The target is a response regulator from Eubacteriales, possibly a single domain of the full protein. Its site is a mostly helical surface, edged by loops, that mixes hydrophobic and polar side chains.

Target sequence: MNILVIDNDPAELERLTACLQEKGADVKVTAFTDPLLAVKYGYNNPVDVVYAKTDMRGLGGEDVARLLRNIHPDIRIELQDT

Starting antibody Fv: VH: QVQLVQSGAEVKKPGASVKVSCKASGYTFTSYYMHWVRQAPGQGLEYMGWIDPKDGDSNYAQKFQGRVTMTRDTSISTVYMEVRRLRSDDTAVYYCATGPEYGGVWGQGTLVTVSS VL: DIVMTQSPSSLSASVGDRVTITCRASQNIAIFLHWYQHEPGKAPKLLIYAANLLKGGVTSRFSGSGSGTDFTLTISTLQPEDFATYYCLQSLRNLLTFGGGTKVDIK

Predicted structure:
């Protein structure tokens, strides 16, 4: 299972990454502080689930969701509140 | 402040090689690709390729395959770009740059003149 | 490989004109289209990134629009310092590609 995690705050990103990696050995977590680089990653790699803050600099979580659904129609989107 | 500082101008003869350096500061050097772009006199911007400073992985535009090598030295936050078997049409200003998603910062440019 | 087709290749305009430059990608690049201003003898300057986001410190006379394959740079009121060559750049795929450029000359 390929999980993409996006949060401008590096500390919150690390915390969520660690939490998600505890779910099992078959989980691959890829993390970005920059939502633009995260979307670019998703256009070039498999992504099953994305965890993204709703409010982020430059590109918010709803924009991330919209862009990633264009190429991953079955993607699960988990928007996180502040 | 993100800054890219390149080595000075070079004059070369056809058949020689040139190696241009690009020293980065103001960000985590290994976190982002470094791109190289050139512009020959009277021409548009021409993309050459990228290097990942983290592991040295690189990819070159087809025109430059086999003639260009990019390397890095992480201890001094520096990328190198080498063009071998120079021709007169390699005369150009060579730029290093961060990607547009990460600041879009360019070095000052390095003029390489190839003349017989 | 993604081909970027930029038009027009050149144009002449007067100070105060509204200028529109277009860029077309050969395949869907989402929002990964960027606009640069370039004067000979200087490094290129990023104006707009991710299709429509204004780079900090760039005058709001510049705006960008589009998504997917068709993109536009607009200069709302041309100023003397805006006479330059403008390039689009795609960054979605592994190797980046520039458009051919649009030279904006004084009329």
């Amino acid at each position: 299972m390929n999980i993409l995690v996006i949060d401008n705050d590096p500390a919150e990103l690390e915390r969520l990454t660690a939490c998600l990696q505890e779910k099992g050995a078959d989980v691959k977590v890829t993390a970005f502080t920059d939502p633009l680089l995260a979307v670019k990653y998703g256009y070039n790699n498999p992504v099953d689930v994305v965890y993204a803050k709703t409010d982020m600099r430059g590109l918010g979580g709803e924009d991330v969701a919209r862009l990633l659904r264009n190429i991953h129609p079955d993607i699960r989107i988990e928007l996180q509140d502040t | 402040q993100v800054q890219l500082v390149q080595s000075g101008a070079e004059v070369k003869k056809p058949g020689a090689s040139v190696k241009v350096s690009c020293k980065a500061s103001g960000y985590t050097f290994t976190s982002y690709y470094m791109h190289w772009v050139r512009q020959a006199p009277g021409q548009g911007l021409e993309y050459m390729g990228w290097i990942d400073p983290k592991d040295g992985d690189s990819n070159y535009a087809q025109k430059f395959q086999g003639r260009v090598t990019m390397t890095r030295d992480t201890s001094i936050s520096t990328v190198y770009m080498e063009v071998r078997r120079l021709r007169s049409d390699d005369t150009a200003v060579y730029y290093c740059a961060t990607g547009p998603e990460y600041g879009g910062v360019w070095g000052q440019g390095t003029l390489v003149t190839v003349s017989s | 490989d993604i081909v970027m087709t930029q038009s027009p290749s050149s144009l002449s305009a007067s100070v105060g004109d509204r200028v529109t430059i277009t860029c077309r990608a050969s395949q869907n690049i989402a929002i990964f289209l960027h606009w640069y201003q370039h004067e000979p003898g200087k490094a290129p300057k990023l104006l707009i990134y991710a299709a429509n986001l204004l780079k900090g410190g760039v005058t709001s006379r510049f705006s960008g629009s589009g998504s997917g394959t068709d993109f536009t740079l607009t200069i709302s009121t041309l100023q003397p310092e805006d006479f330059a060559t403008y390039y689009c750049l795609q960054s979605l795929r592994n190797l980046l590609t520039f458009g051919g450029g649009t030279k904006v000359d004084i009329k």

Numbering is sequential along each chain. H: and L: mark the antibody's heavy and light chains, and residues without a prefix belong to the target, so L36 is a target leucine. Every structure described here, and every gain, loss or lack of change, is a computational estimate rather than a measurement.

At the start, the light chain makes most of the contacts. In CDR-L1, L:A30 rests against Y43, L:I31 against L59 and L67, and L:F32 against L36, V39 and K40. L:Y49 and L:A50 also meet L36, and L:L53 lies beside G58. In CDR-L3, the backbone of L:S91 hydrogen-bonds to K40, while L:L92 and L:R93 engage Y43 and N44. From the heavy chain, H:E101 touches L37 and forms a salt bridge with K40. Each mutant is made from, and compared with, the best design so far, called the incumbent.

## Mutant 1

What does H:P100->A in CDR-H3 do?

Result: It is predicted to be damaging, and the starting design stays. Neither proline nor alanine has a steady target contact, yet the pose shifts. Proline restricts the backbone, so its loss may alter the loop's shape, but the contacts offer no direct explanation.

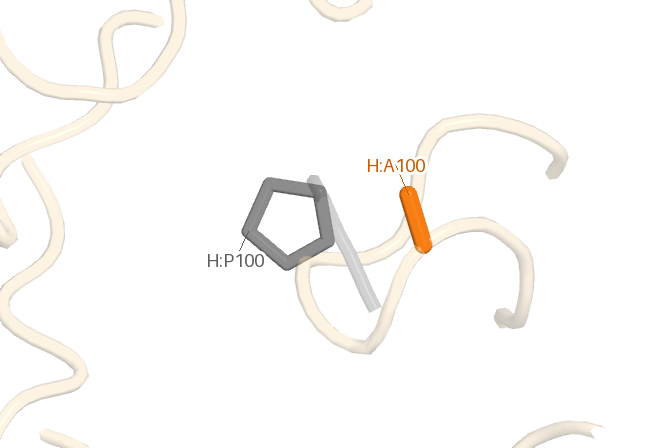
H:P100->A, with the old binder laid onto the new pose and no target residue near enough to draw; close-ups show old side chains gray, new ones orange and target residues blue. Here and below, any dashes link polar atoms that lie close in one sampled model; only those that persist from model to model count as bonds in the text.

## Mutant 2

How does H:G99->E in CDR-H3 fare?

Result: The replacement is predicted to be advantageous and enters the incumbent. Glycine makes no lasting contact, whereas glutamate forms a salt bridge with K40. A second carboxylate near this lysine apparently outweighs the contacts lost between L:I31 and L59 and between L:F32 and L36.

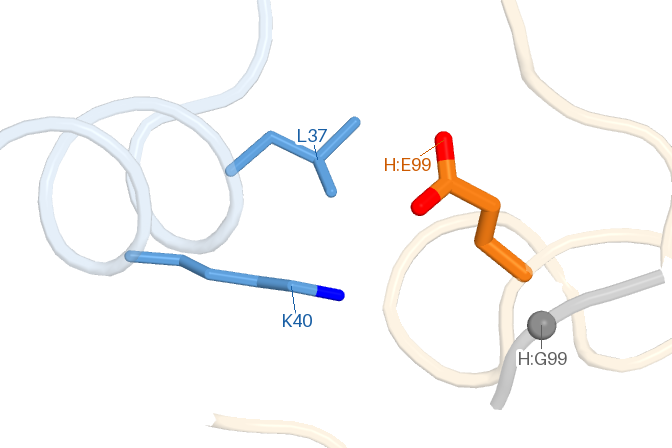
H:G99->E with target residues L37 and K40.

## Mutant 3

What follows from L:F32->L in CDR-L1?

Result: The predicted effect is strongly negative. The phenylalanine lies against V39 and K40, and with leucine the antibody cannot be placed reliably on the target. Both residues are hydrophobic, so the ring's size and flat face are probably what matter.

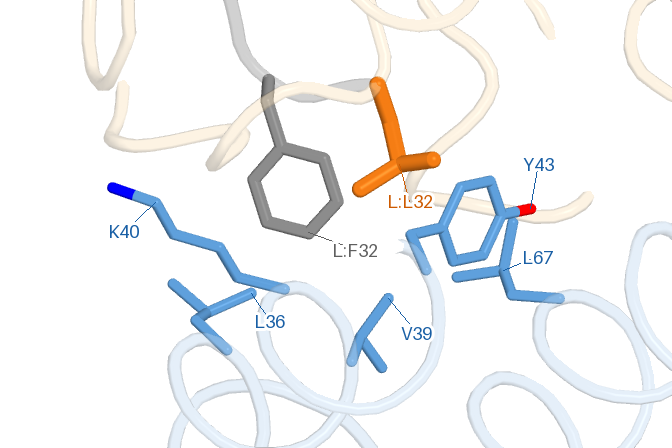
L:F32->L with target residues L36, V39, K40, Y43 and L67.

## Mutant 4

What happens with H:Y32->L, H:E99->P and L:I31->Y together?

Result: They are predicted to destabilize the complex greatly. The antibody adopts a different pose. H:32 moves from L37 to P73, and H:99 trades its K40 salt bridge for contact with N70. L:31 leaves L67 to lie against L36, K40 and Y43, hydrogen-bonding to the backbone of the first two. These new contacts evidently fail to make up for the old arrangement, though no single replacement can be blamed.

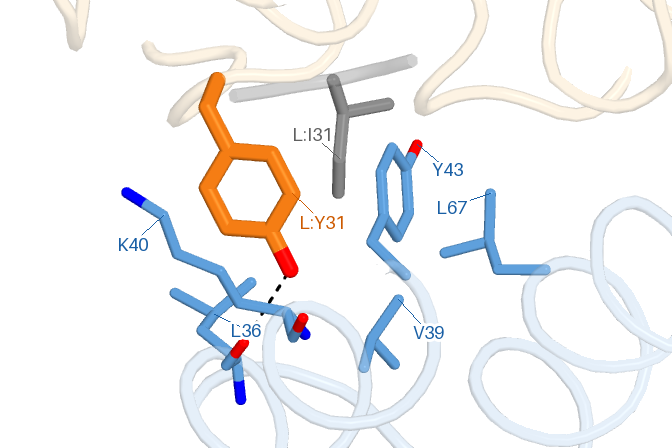
L:I31->Y with target residues L36, V39, K40, Y43 and L67.

## Mutant 5

What is the effect of L:L92->W in CDR-L3?

Result: It is predicted to be severely damaging. Leucine sits against Y43 while its backbone hydrogen-bonds to N44, and tryptophan leaves the pose uncertain. The bulky indole may not fit beside Y43 with the backbone still in position for that bond.

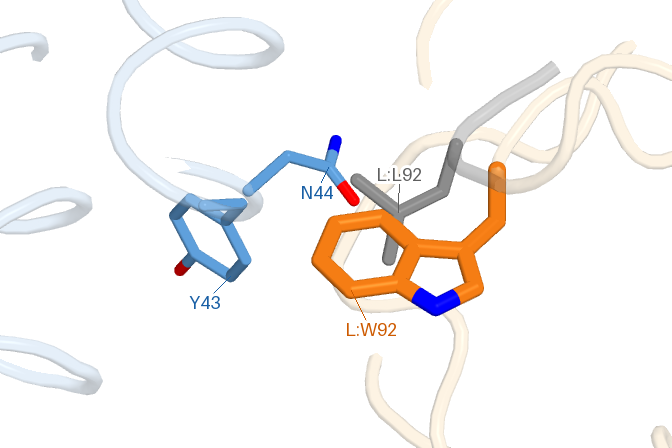
L:L92->W with target residues Y43 and N44.

## Mutant 6

How do L:I31->L, L:Y49->M and L:S91->Q perform as a set?

Result: Their predicted effect is sharply negative. In the incumbent these positions touch L67, touch L36 and hydrogen-bond to K40, respectively. The mutant has no dependable pose. Altered branching, a lost ring and a longer polar side chain could each disturb the fit, and their effects cannot be separated.

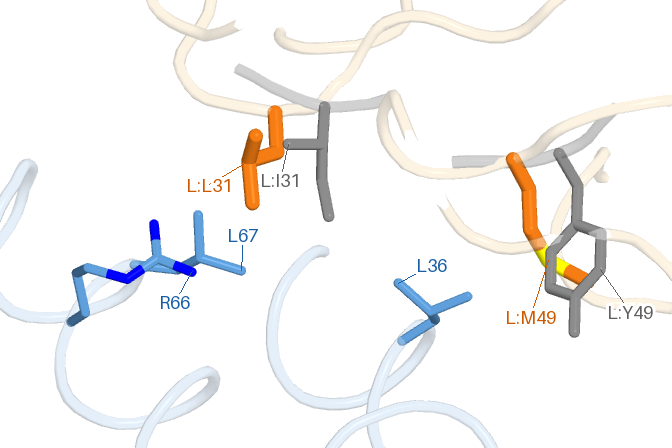
L:I31->L and L:Y49->M with target residues L36, R66 and L67.

## Mutant 7

What comes of combining L:F32->W, L:S91->E and L:L92->H?

Result: The combination is predicted to be highly damaging. Tryptophan keeps the contacts with V39 and K40 and adds L36 and Y43. Glutamate swaps the backbone hydrogen bond to K40 for a salt bridge, and histidine stays against Y43 but loses the backbone bond to N44. Elsewhere, H:E101 gains contact with K40, L:R93 reaches I71 and L:N94 hydrogen-bonds to N44. A busier interface need not be a better one, and the lost backbone bonds may matter more than these gains.

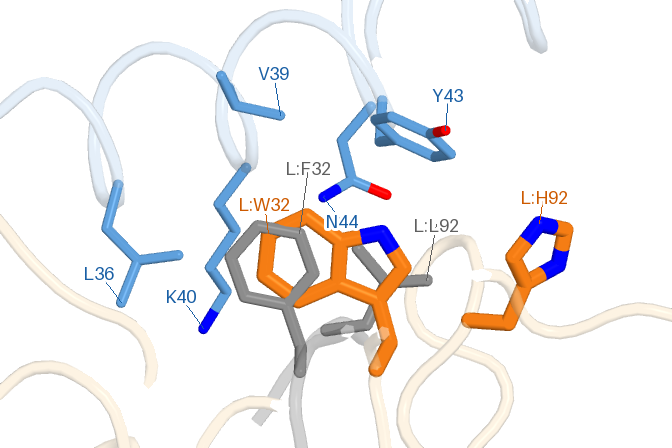
L:F32->W and L:L92->H with target residues L36, V39, K40, Y43 and N44.

## Mutant 8

Where do H:Y32->D, L:L53->M and L:R93->N leave the design?

Result: They are predicted to be tolerated, with no clear gain, so the incumbent stays. H:32 loses L37, and L:93 only grazes N44 instead of hydrogen-bonding to it. Methionine makes fuller contact with L36 than leucine does. L:I31 regains L59 and L:F32 regains L36, while H:E101 lets go of L36 and L37, and L:Y49 of L36. The gains and losses may simply cancel.

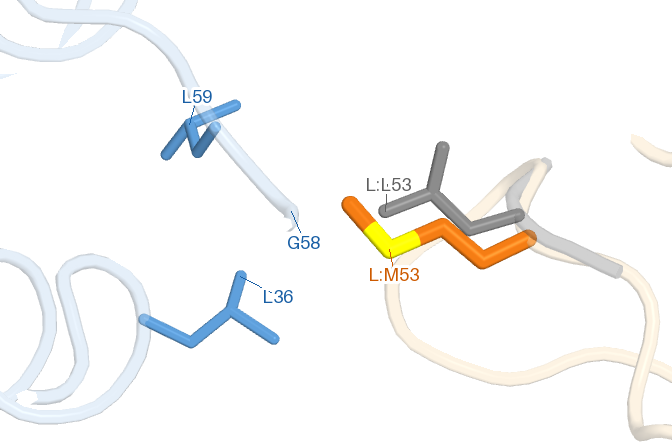
L:L53->M with target residues L36, G58 and L59.

## Mutant 9

What does L:L53->I in CDR-L2 do?

Result: The predicted effect is neutral, and leucine is kept. Both side chains only brush L36 and G58. With such light contact, moving a branch in the side chain probably changes little.

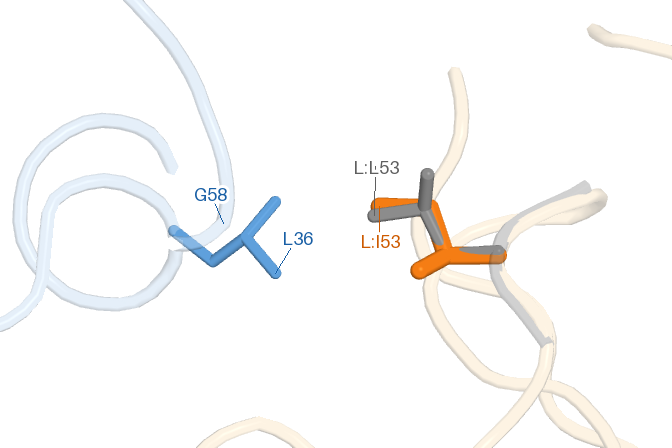
L:L53->I with target residues L36 and G58.

## Mutant 10

How do H:P100->A, H:Y102->N and L:N94->D fare together?

Result: They are predicted to stabilize the complex, and all three are carried forward. None of the old residues has a steady contact, and among the new ones only H:N102 grazes the target, at D34. L:I31 recovers L59 and L:F32 recovers L36, while H:E101 loses L36, L37 and its salt bridge with K40. The benefit may be indirect, through loop shape or charge. H:P100->A is unfavorable alone in mutant 1, so it may depend on context or merely be carried along.

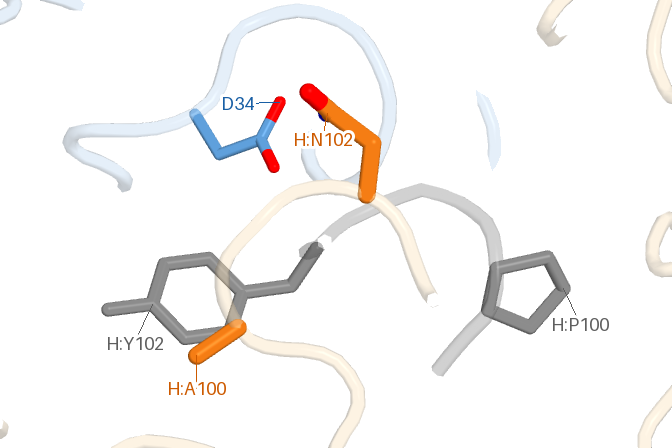
H:Y102->N and H:P100->A with target residue D34.

## Mutant 11

What is the outcome of H:Y32->F, H:E99->Q and L:I31->L?

Result: Although each is conservative, together they are predicted to be very damaging. In the incumbent, H:Y32 meets L37, H:E99 now only skims L37 and K40, and L:I31 lies against L59 and L67. The mutant yields no trustworthy pose. It removes a hydroxyl and a charge, and it shares L:I31->L with mutant 6, which casts suspicion on that replacement without isolating it.

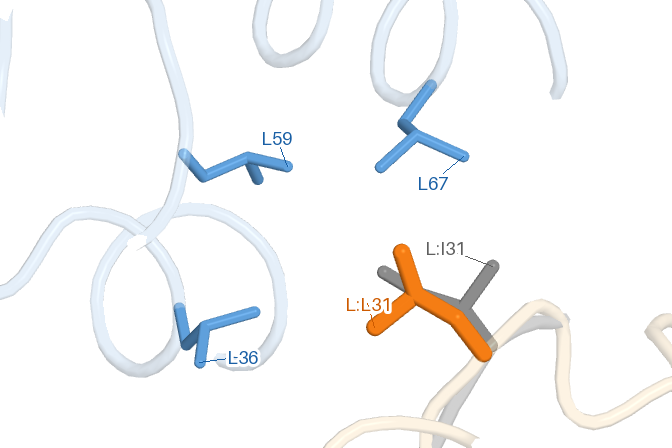
L:I31->L with target residues L36, L59 and L67.

## Mutant 12

What do H:E99->D, L:A30->S and L:S91->F bring?

Result: The predicted effect is positive, and this mutant becomes the incumbent. The shorter aspartate settles against L37, and serine keeps alanine's contact with Y43. Phenylalanine preserves the backbone hydrogen bond to K40 and adds contact with L36. L:R93 gains its own backbone bond to K40, although L:I31 loses L59. Covering a leucine with a nonpolar ring is a plausible source of the gain, but the credit belongs to the set.

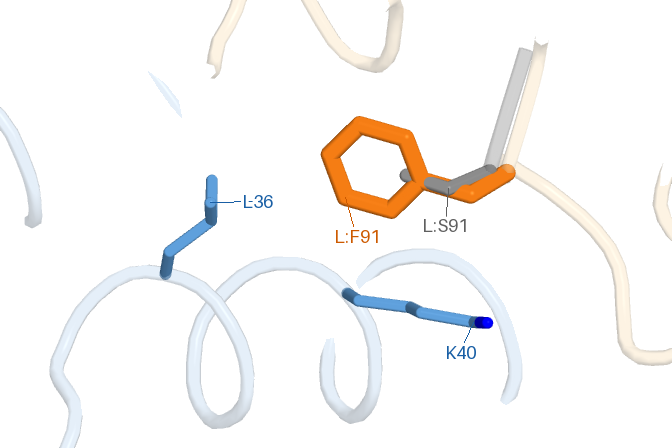
L:S91->F with target residues L36 and K40.

## Mutant 13

What happens with H:Y32->P, L:L53->I and L:F91->G?

Result: A large destabilization of the complex is predicted. In the incumbent, H:Y32 hydrogen-bonds to T33 and touches L37, L:L53 meets G58, and L:F91 engages L36 and K40. No convincing pose emerges for the mutant. Since L:L53->I is tolerated in an earlier incumbent, removing the two rings and changing the backbone's flexibility are the likelier causes.

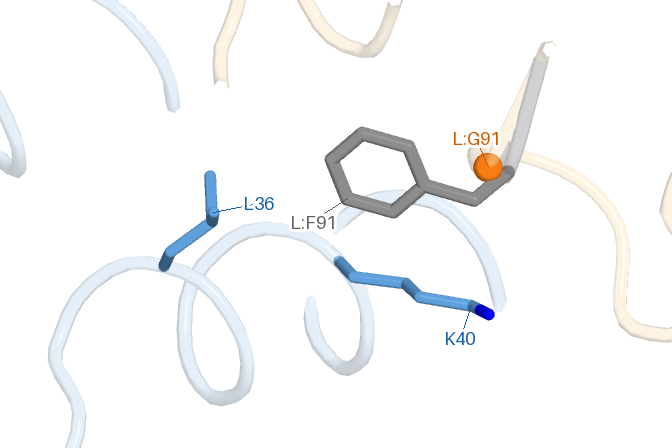
L:F91->G, laid onto the earlier design's pose, with target residues L36 and K40.

## Mutant 14

How does the design respond to H:D99->S, L:S30->N and L:L53->F?

Result: The set is predicted to be badly damaging. The old residues rest against L37, Y43 and G58, respectively, and the mutant's position on the target is unresolved. The lost negative charge could contribute, as could crowding from the two larger light-chain residues.

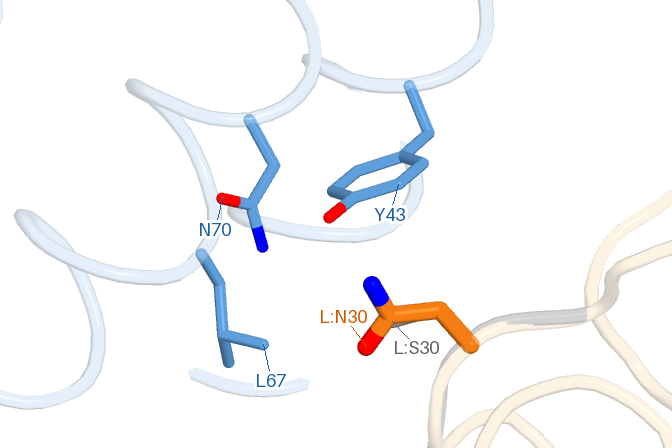
L:S30->N, laid onto the earlier design's pose, with target residues Y43, L67 and N70.

## Mutant 15

What follows from L:L53->D, L:F91->Y and L:R93->N?

Result: The predicted effect is heavily negative. Aspartate only brushes G58. Tyrosine keeps the backbone bond to K40 but loses L36, which also slips from L:F32 while gaining contact with L:Y49. Asparagine gives up arginine's hydrogen bonds to K40, Y43 and N44. L:R93->N is part of the tolerated mutant 8, so either the arginine matters more in this incumbent or the other replacements drive the decline.

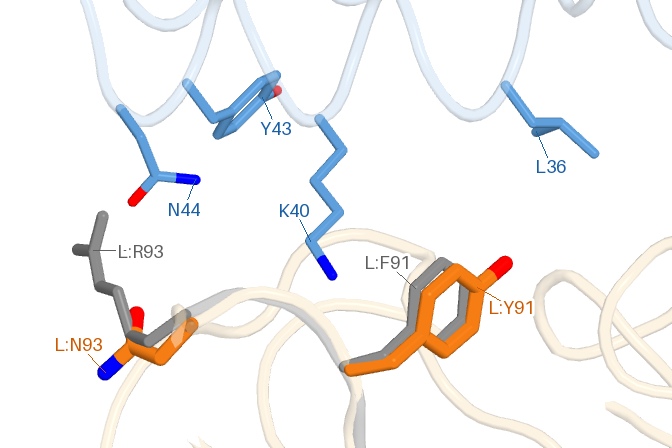
L:R93->N and L:F91->Y with target residues L36, K40, Y43 and N44.

## Mutant 16

What does L:L53->F do on its own?

Result: It is predicted to destabilize the complex. The contact moves from G58 to L59, and L:R93 loses its backbone bond to K40. The ring may nudge the light chain out of position in a way that the aliphatic residues tried here do not. The decline is smaller than in mutant 14, suggesting that the other replacements add to the loss there.

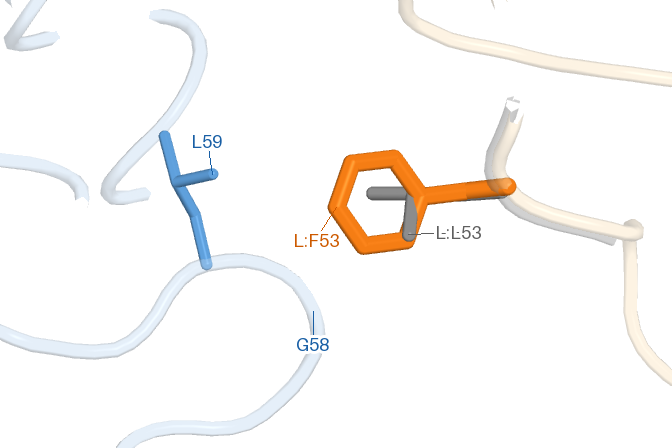
L:L53->F with target residues G58 and L59.

## Mutant 17

How do H:D99->E, L:F91->D and L:R93->K perform together?

Result: They are predicted to be damaging. Glutamate exchanges contact with L37 for a salt bridge with K40. Aspartate retains the backbone bond to K40 but leaves L36. Lysine keeps arginine's charge, yet loses its hydrogen bonds and only skims K40 and N44. The salt bridge apparently cannot repay the lost nonpolar contacts and hydrogen bonds.

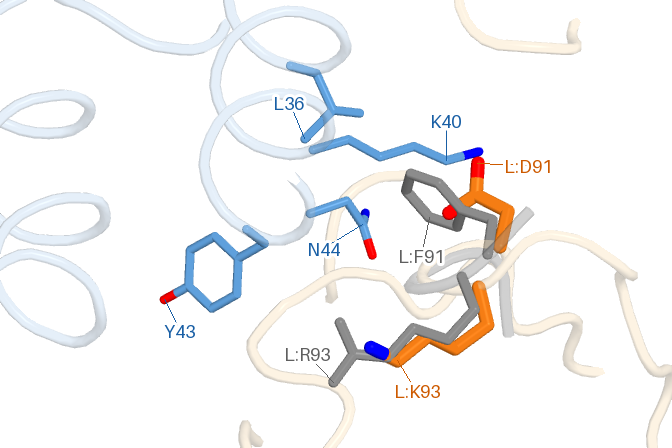
L:R93->K and L:F91->D with target residues L36, K40, Y43 and N44.

## Mutant 18

What is the effect of L:F91->R in CDR-L3?

Result: It is predicted to destabilize the complex severely. The backbone bond to K40 survives, but the contact with L36 goes. L:L92 also loses its bond to N44, and L:R93 its bonds to K40 and Y43. A long, positive side chain probably suits neither the leucine nor the nearby lysine, and it appears to unsettle the rest of the loop.

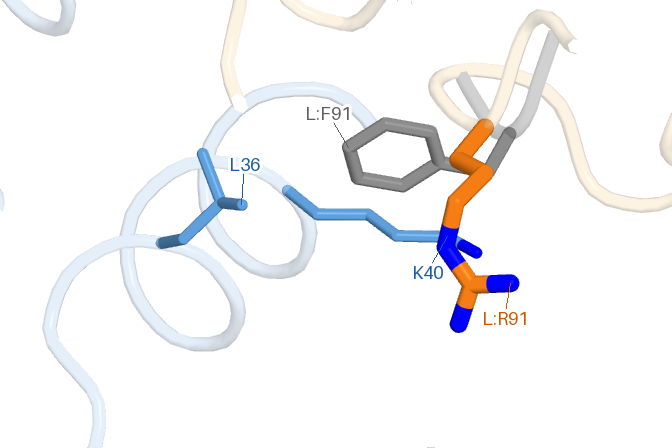
L:F91->R with target residues L36 and K40.

## The best design

Mutant 12 is the overall best. It is predicted to be far better than the start, and its modelled interface is confident. Relative to the start, it carries H:G99->D, H:P100->A, H:Y102->N, L:A30->S, L:S91->F and L:N94->D.

Final sequence: VH: QVQLVQSGAEVKKPGASVKVSCKASGYTFTSYYMHWVRQAPGQGLEYMGWIDPKDGDSNYAQKFQGRVTMTRDTSISTVYMEVRRLRSDDTAVYYCATDAENGGVWGQGTLVTVSS VL: DIVMTQSPSSLSASVGDRVTITCRASQNISIFLHWYQHEPGKAPKLLIYAANLLKGGVTSRFSGSGSGTDFTLTISTLQPEDFATYYCLQFLRDLLTFGGGTKVDIK

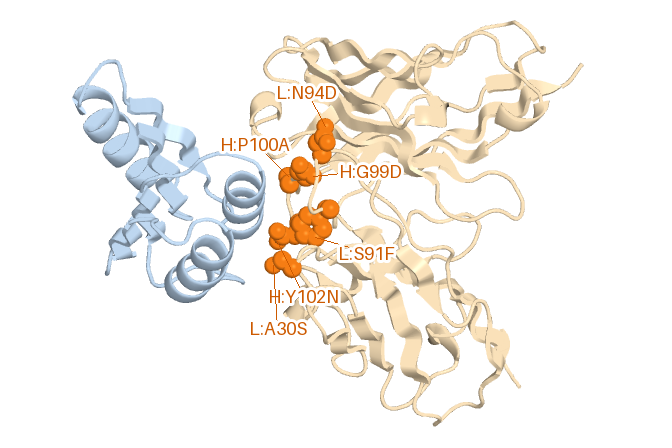
The whole final complex, with the target pale blue, the binder pale orange and the side chains that differ from the start as orange spheres.

## What this target wants

The predictions favor nonpolar cover for the helical surface formed by L36, V39, K40 and Y43. Phenylalanine at L:32 spans all of these, and leucine is a poor substitute. Phenylalanine at L:91 joins L:A50 against L36, although its benefit is seen only in combination.

They also favor a CDR-L3 that keeps its hydrogen bonds: the backbones of L:91 and L:93 to K40, the backbone of L:92 to N44, and L:R93 to N44 and the backbone of Y43. Leucine suits L:92, where it rests against Y43.

Around this core, the favored designs have a small residue at L:30 beside Y43, isoleucine at L:31 against L67, and a medium-sized aliphatic residue at L:53 near G58. On the heavy chain, the best design has tyrosine at H:32, meeting T33 and L37, and an acidic residue at H:99, near L37 and K40. Apart from glutamate at H:99 and the replacements at L:53, the evidence for these surrounding positions comes from combined changes.

The predictions argue against shrinking the ring at L:32, and against tryptophan at L:92, arginine at L:91 and phenylalanine at L:53. They also disfavor adding contacts, even a salt bridge with K40, at the expense of the CDR-L3 hydrogen bonds.